# Mutating a minibinder against an OTU domain-containing protein

The target was an OTU domain-containing protein from Macrosiphini.

Target sequence: MPKKSKPLTTPKKLIDVLGDGNCWYRCISLWINGSEEHHELVRLKLYQFFMTDNRVRAYVGDIDSYLDINPLNVIGTWATDVEIFATALMLNTNIYIYSDYHKSWQLFGKNGNYKDGVRVNENCLYMCHINRNHYSVVADVNDK

Starting binder: QLTEEEKKQLEEIVKALESNPNRTEADEALVAKLKKALKEGIDGYELFFIKKIIILYGGVKFN

Every structure and binding effect described here was computed rather than measured.

## Step 1: Leu56Arg

Leu56Arg greatly reduced predicted binding relative to the starting design. On binder helix 3, the leucine had nestled among target Ile32, Val42, Lys45 and Leu91; with arginine, the binder could not be placed reliably. This largely nonpolar patch, which also holds a lysine, probably disfavored a positive charge.

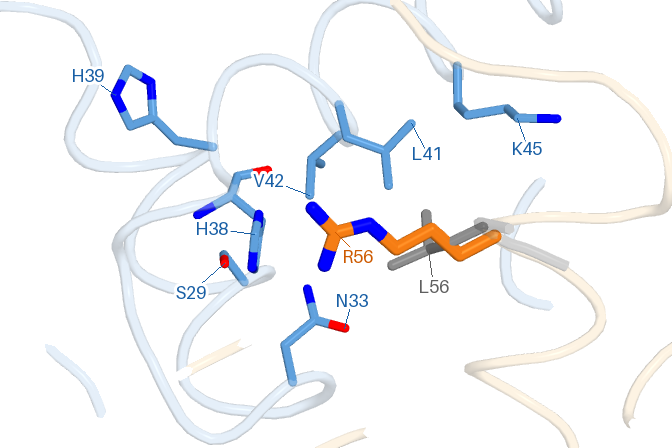
Leu56Arg overlaid on the earlier pose (old side chain gray, new orange), with target residues including Val42 and Lys45 in blue. Only one of the repeated predictions is pictured each time, with dashes for its possible hydrogen bonds; the description keeps to bonds found in a majority of the models.

## Step 2: Ala26Glu/Asp27Pro/Lys52Arg

Computed binding went down sharply with Ala26Glu/Asp27Pro/Lys52Arg. Binder helix 2 lost its packing against target Glu37 and its hydrogen bond to target His38, while Arg52 kept the lysine's contacts. Charge repulsion from Glu26 or backbone restriction by proline may have unsettled that helix, though neither was isolated.

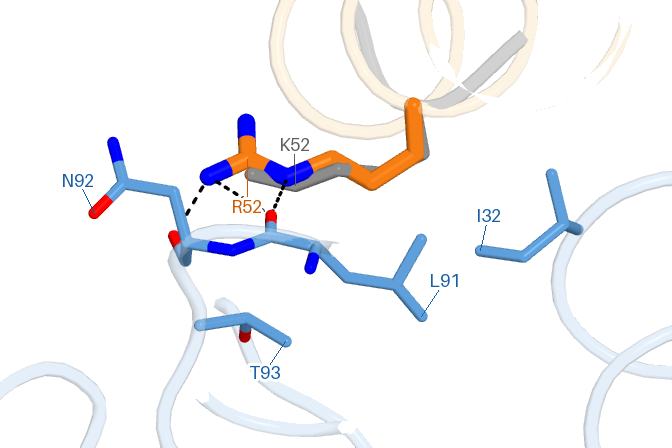
Lys52Arg beside target Ile32, Leu91 and Asn92.

## Step 3: Tyr45Val/Gly58Glu/Val60Asp

Tyr45Val/Gly58Glu/Val60Asp was expected to reduce affinity substantially. The shorter Val45 only grazed target Asn123, and Asp60, in the binder's tail, gave up valine's nonpolar contact with target Leu41. The backbone hydrogen bond from position 58 to target Lys45 survived, so lost packing was a plausible cause.

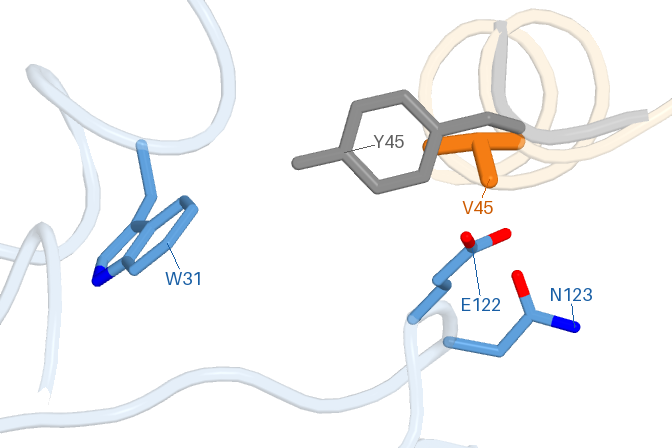
Tyr45Val near target Trp31, Glu122 and Asn123.

## Step 4: Leu30Glu

Leu30Glu, on helix 2, was predicted to diminish binding. Glutamate rested against target Asn33, which leucine had scarcely reached. The added contact did not explain the decline.

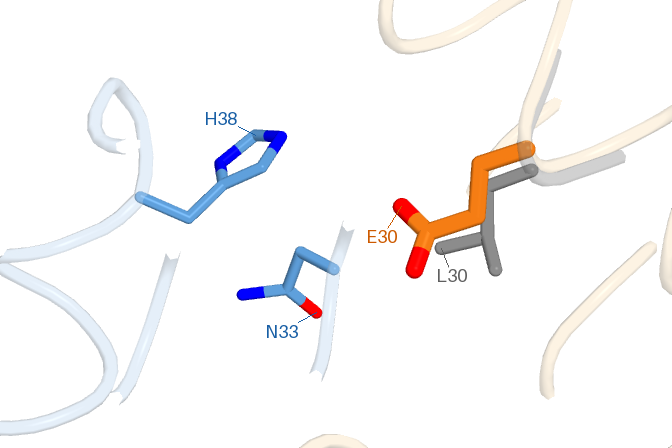
Leu30Glu with target Asn33 and His38.

## Step 5: Ala26Lys/Ile53Val/Ile55Ser

Ala26Lys/Ile53Val/Ile55Ser was far inferior by the score, and no dependable complex emerged. Ala26 had touched target Glu37, Ile53 had met target Ile32 and Asn33, and Ile55 had covered target Met90 and Leu91. Shrinking both isoleucines probably removed useful nonpolar surface.

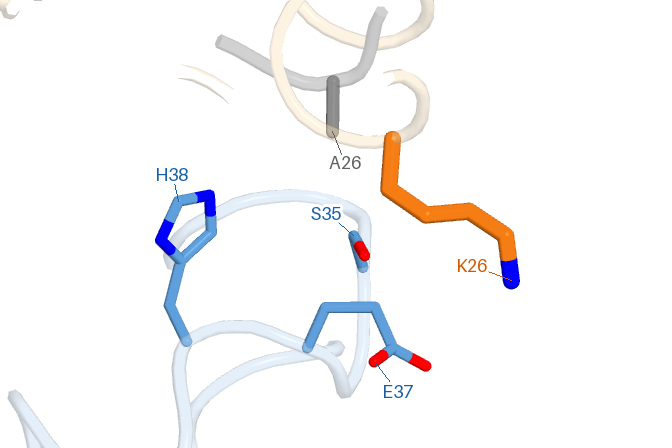
Ala26Lys near target Ser35, Glu37 and His38.

## Step 6: Thr24His/Lys52His/Leu56Gln

With Thr24His/Lys52His/Leu56Gln, predicted binding fell steeply and the binder's placement became uncertain. Thr24 had hydrogen-bonded to target Glu37, and Lys52 to the backbone of target Leu91 and Asn92. The histidines may not have reproduced those bonds, and polar glutamine likely suited Leu56's greasy site poorly.

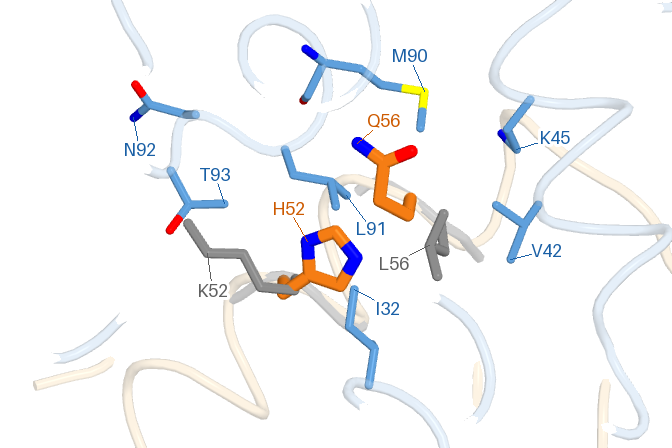
Leu56Gln and Lys52His overlaid on the earlier pose, by target Ile32, Val42 and Leu91.

## Step 7: Phe48Ala/Lys52Glu/Tyr57Met

Phe48Ala/Lys52Glu/Tyr57Met strongly reduced computed binding, leaving no trustworthy pose. It removed the rings that had lain on target Thr93, Asn123 and Cys124 (Phe48) and on target Asn33 and Leu41 (Tyr57). A carboxylate at 52 also could not donate hydrogen bonds to backbone carbonyls as lysine had.

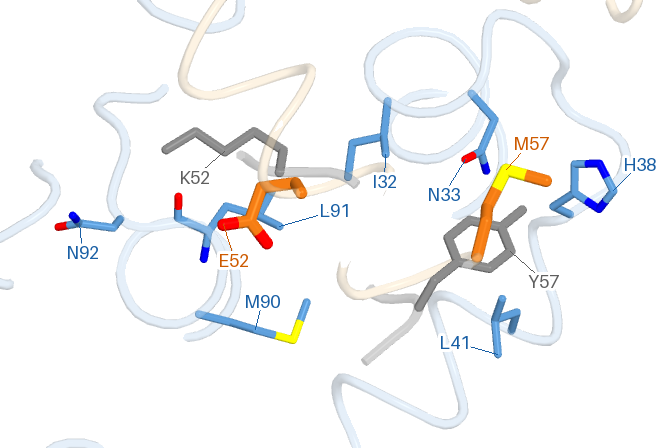
Lys52Glu and Tyr57Met with target Asn33, Leu41, Leu91 and Asn92.

## Step 8: Leu30Thr/Phe48Tyr/Leu56Phe

Expected affinity was reduced by Leu30Thr/Phe48Tyr/Leu56Phe. Thr30 stayed peripheral, and Tyr48 added a hydrogen bond to target Thr93. Phe56 traded target Lys45 and Leu91 for Asn33, His38 and Leu41, while binder Ile53 lost its packing. The ring may have been too bulky for leucine's place.

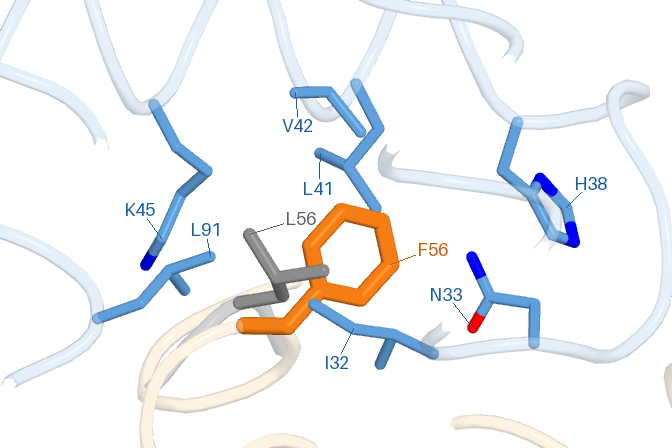
Leu56Phe among target Ile32, His38, Leu41 and Val42.

## Step 9: Tyr45Glu

Tyr45Glu left predicted binding essentially unchanged, and the starting sequence remained the best design so far. Packing against target Asn123 gave way to a glancing contact with target Met1, suggesting that this helix 3 ring contributed little.

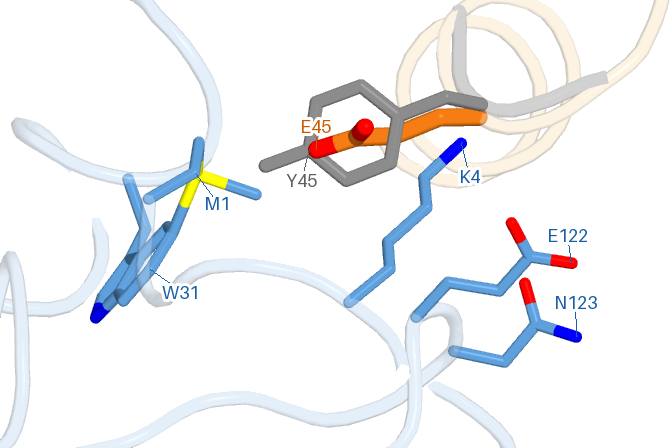
Tyr45Glu near target Met1, Trp31 and Asn123.

## Step 10: Gly44Glu

Gly44Glu improved predicted binding and was carried forward. Glycine, at the start of helix 3, had made no lasting contact, and glutamate only brushed target Asn123. Binder Phe48 gained target Leu125, while binder Tyr57 slipped off target Asn33. Replacing flexible glycine may have steadied the helix, as glutamate generally suits a first helical turn.

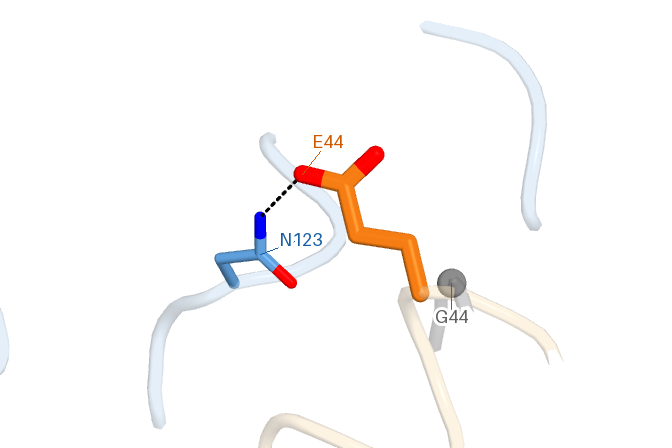
Gly44Glu beside target Asn123.

## Step 11: Glu44Asp/Tyr45Phe/Leu56Gln

Against the new best design so far, Glu44Asp/Tyr45Phe/Leu56Gln was predicted to diminish binding severely. No reliable pose was found. Positions 44 and 45 had hardly engaged the target, so suspicion fell again on a polar residue replacing Leu56, although aspartate also favors helices less than glutamate.

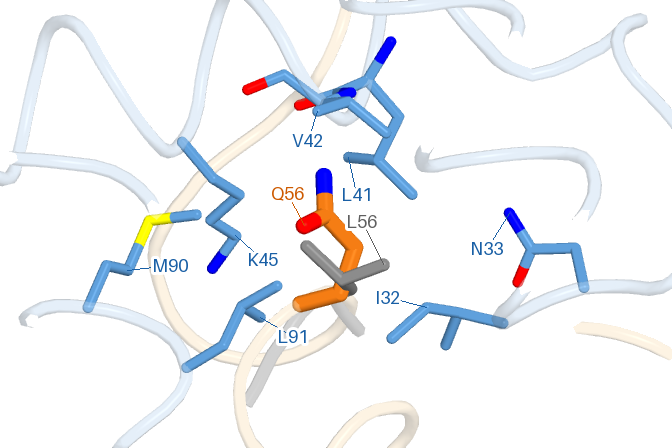
Leu56Gln overlaid on the earlier pose, among target Ile32, Val42 and Leu91.

## Step 12: Asp27Ala

Computed binding held about level with Asp27Ala, which was not kept. Alanine removed a negative charge near target Glu37 but also a hydrogen bond to target His38, which bonded to binder Tyr57 instead. Some helix 3 packing shifted too, and gains and losses may have cancelled.

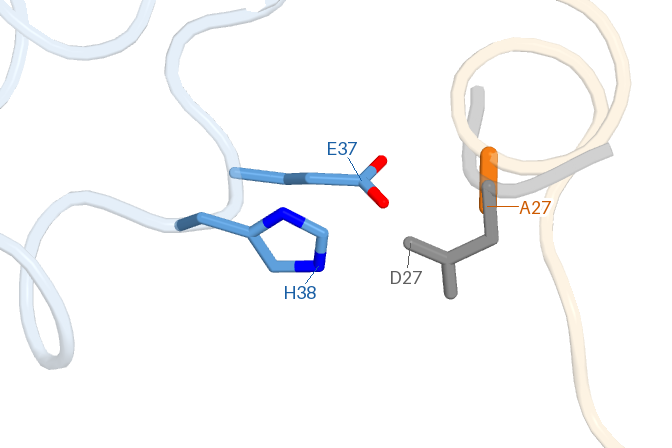
Asp27Ala with target Glu37 and His38.

## Step 13: Ala26Glu/Ile42Asn/Gly58Ile

Ala26Glu/Ile42Asn/Gly58Ile brought a large reduction in expected affinity. Glu26 settled against target Ser35 but close to the like charge of target Glu37, and position 42 remained out of contact. Ile58 lost the backbone hydrogen bond to target Lys45, perhaps because a β-branched residue resisted the turn after helix 3.

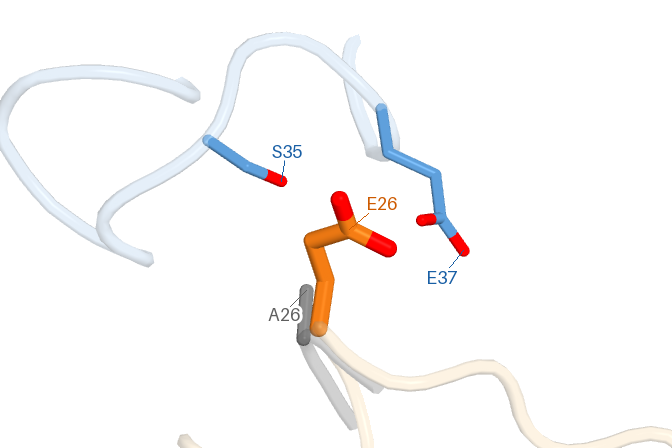
Ala26Glu beside target Ser35 and Glu37.

## Step 14: Thr24Tyr/Ala26Tyr/Ile53Phe

By the score, Thr24Tyr/Ala26Tyr/Ile53Phe was much inferior, and its docking was uncertain. Thr24 had bonded to target Glu37, with Ala26 nearby, and Ile53 had fitted against target Ile32 and Asn33. Three aromatic rings may have overcrowded this face.

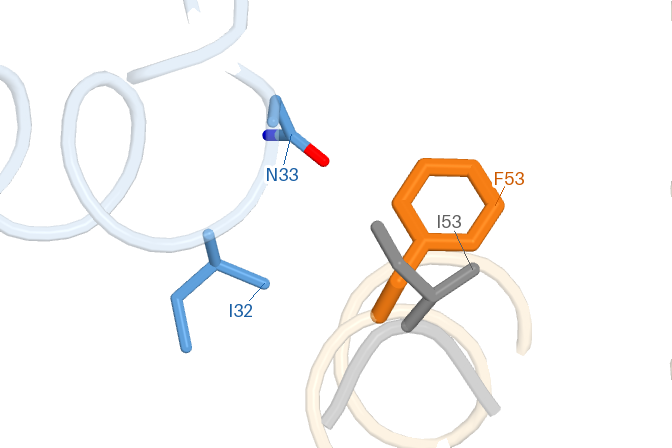
Ile53Phe overlaid on the earlier pose, by target Ile32 and Asn33.

## Step 15: Phe48Arg

Phe48Arg sent computed binding far down. Phenylalanine had spanned target Thr93, Asn123, Cys124 and Leu125, whereas arginine retained only Asn123. Binder Lys52, a helical turn away, also lost its hydrogen bonds to the target backbone. The flat, nonpolar ring apparently both covered this patch and helped position its neighbor.

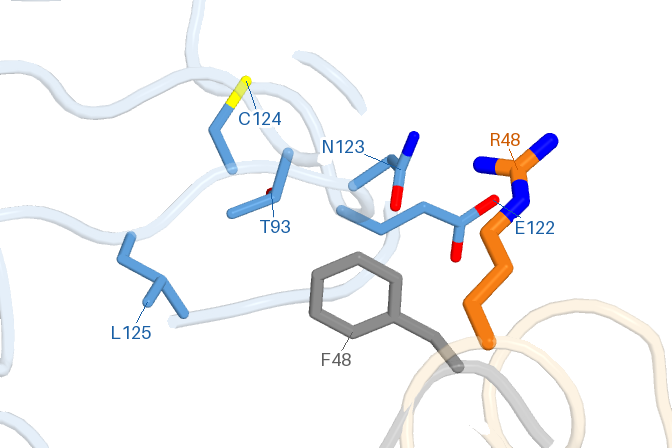
Phe48Arg with target Thr93, Asn123, Cys124 and Leu125.

## Step 16: Phe48Val/Lys52Val/Tyr57His

Predicted binding was heavily reduced by Phe48Val/Lys52Val/Tyr57His, with no credible bound arrangement. Valine lacks both phenylalanine's breadth and the amine with which Lys52 had reached the target backbone. The cost of replacing Tyr57, which had leaned on target Leu41, could not be separated.

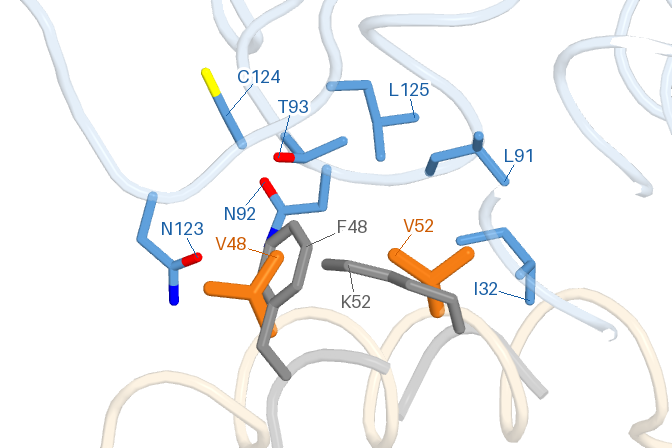
Lys52Val and Phe48Val near target Leu91, Asn92, Thr93 and Leu125.

## Step 17: Asp43Glu/Tyr45Leu/Tyr57Arg

Asp43Glu/Tyr45Leu/Tyr57Arg was expected to reduce affinity greatly. Positions 43 and 45 made little or no contact, before or after. Arg57 kept target Leu41 and bonded to target Asn33, but binder Ile53 and Leu56 lost target Asn33 and Lys45, respectively. These modest shifts did not readily explain so large a drop.

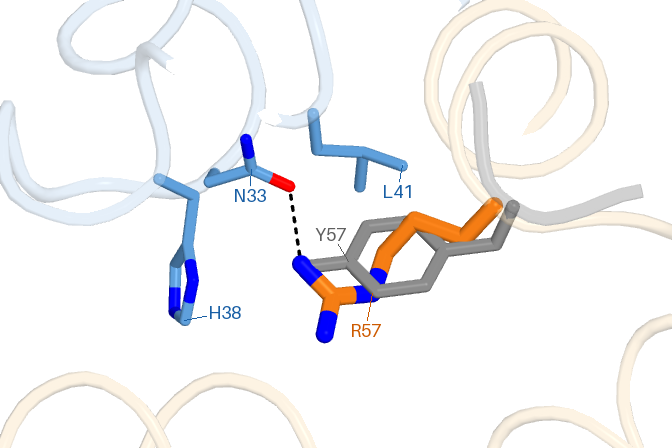
Tyr57Arg beside target Asn33, His38 and Leu41.

## Step 18: Asp27Thr/Lys52Arg/Phe62Trp

Asp27Thr/Lys52Arg/Phe62Trp was predicted to boost binding, giving a new best design so far. Neutral Thr27 replaced a like-charge pairing with side-chain and backbone hydrogen bonds to target Glu37. Arg52 preserved the bonds to the backbone of target Leu91 and Asn92. In the tail, where Phe62 had made no stable contact, the larger Trp62 lay against target His38 and Leu41. Binder Tyr57 also gained a hydrogen bond to His38. No single mutation could be credited.

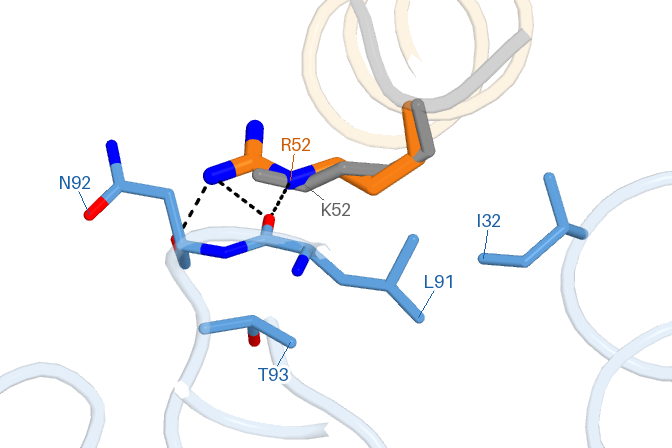
Lys52Arg with target Ile32, Leu91, Asn92 and Thr93.

## Step 19: Phe48Trp

Computed binding went down with Phe48Trp. Tryptophan kept phenylalanine's packing and added hydrogen bonds to target Thr93 and the Asn123 backbone. However, binder Thr27 lost its backbone bond to target Glu37, and binder Phe49 and Tyr57 lost packing against target Trp31 and Asn33, respectively. The larger ring may have shifted the binder, offsetting its local gains.

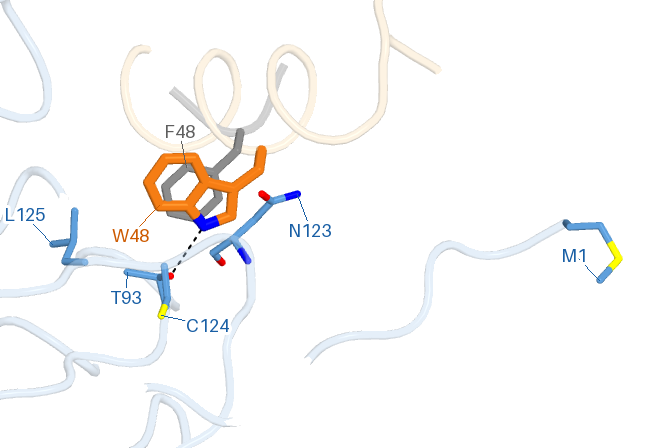
Phe48Trp among target Thr93, Asn123, Cys124 and Leu125.

## The resulting design

The overall best carried Asp27Thr/Gly44Glu/Lys52Arg/Phe62Trp, from steps 10 and 18. Its predicted binding was greatly improved over the start, and its interface was modelled with confidence.

Final binder: QLTEEEKKQLEEIVKALESNPNRTEATEALVAKLKKALKEGIDEYELFFIKRIIILYGGVKWN

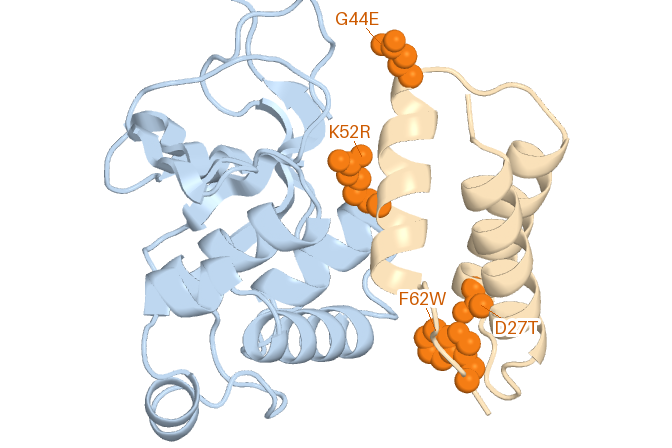
The final complex, with the target pale blue, the binder pale orange and the mutated side chains as orange spheres.

## What the predictions favored

Binder helix 3 carried most of the interface. The predictions favored phenylalanine at 48, over target Thr93 and Asn123 to Leu125, and leucine at 56, among target Ile32, Val42 and Leu91. Binder Phe49, Ile53 and Ile55 extended this nonpolar face. Position 52 suited a long hydrogen-bond donor, lysine or arginine, reaching the backbone of target Leu91 and Asn92.

At the rim, the favored design offered small, neutral hydroxyl side chains at 24 and 27 to target Glu37. Binder Tyr57, Val60 and Trp62 covered the area around target His38 and Leu41, and the backbone of binder Gly58 bonded to target Lys45. Glutamate was preferred to glycine at 44 despite scant contact.

The predictions argued against charged or polar residues at 56, and against arginine or tryptophan at 48. Combinations that shrank the nonpolar face or brought another acidic residue near target Glu37 also fared badly, and extra hydrogen bonds did not pay when established contacts were lost elsewhere.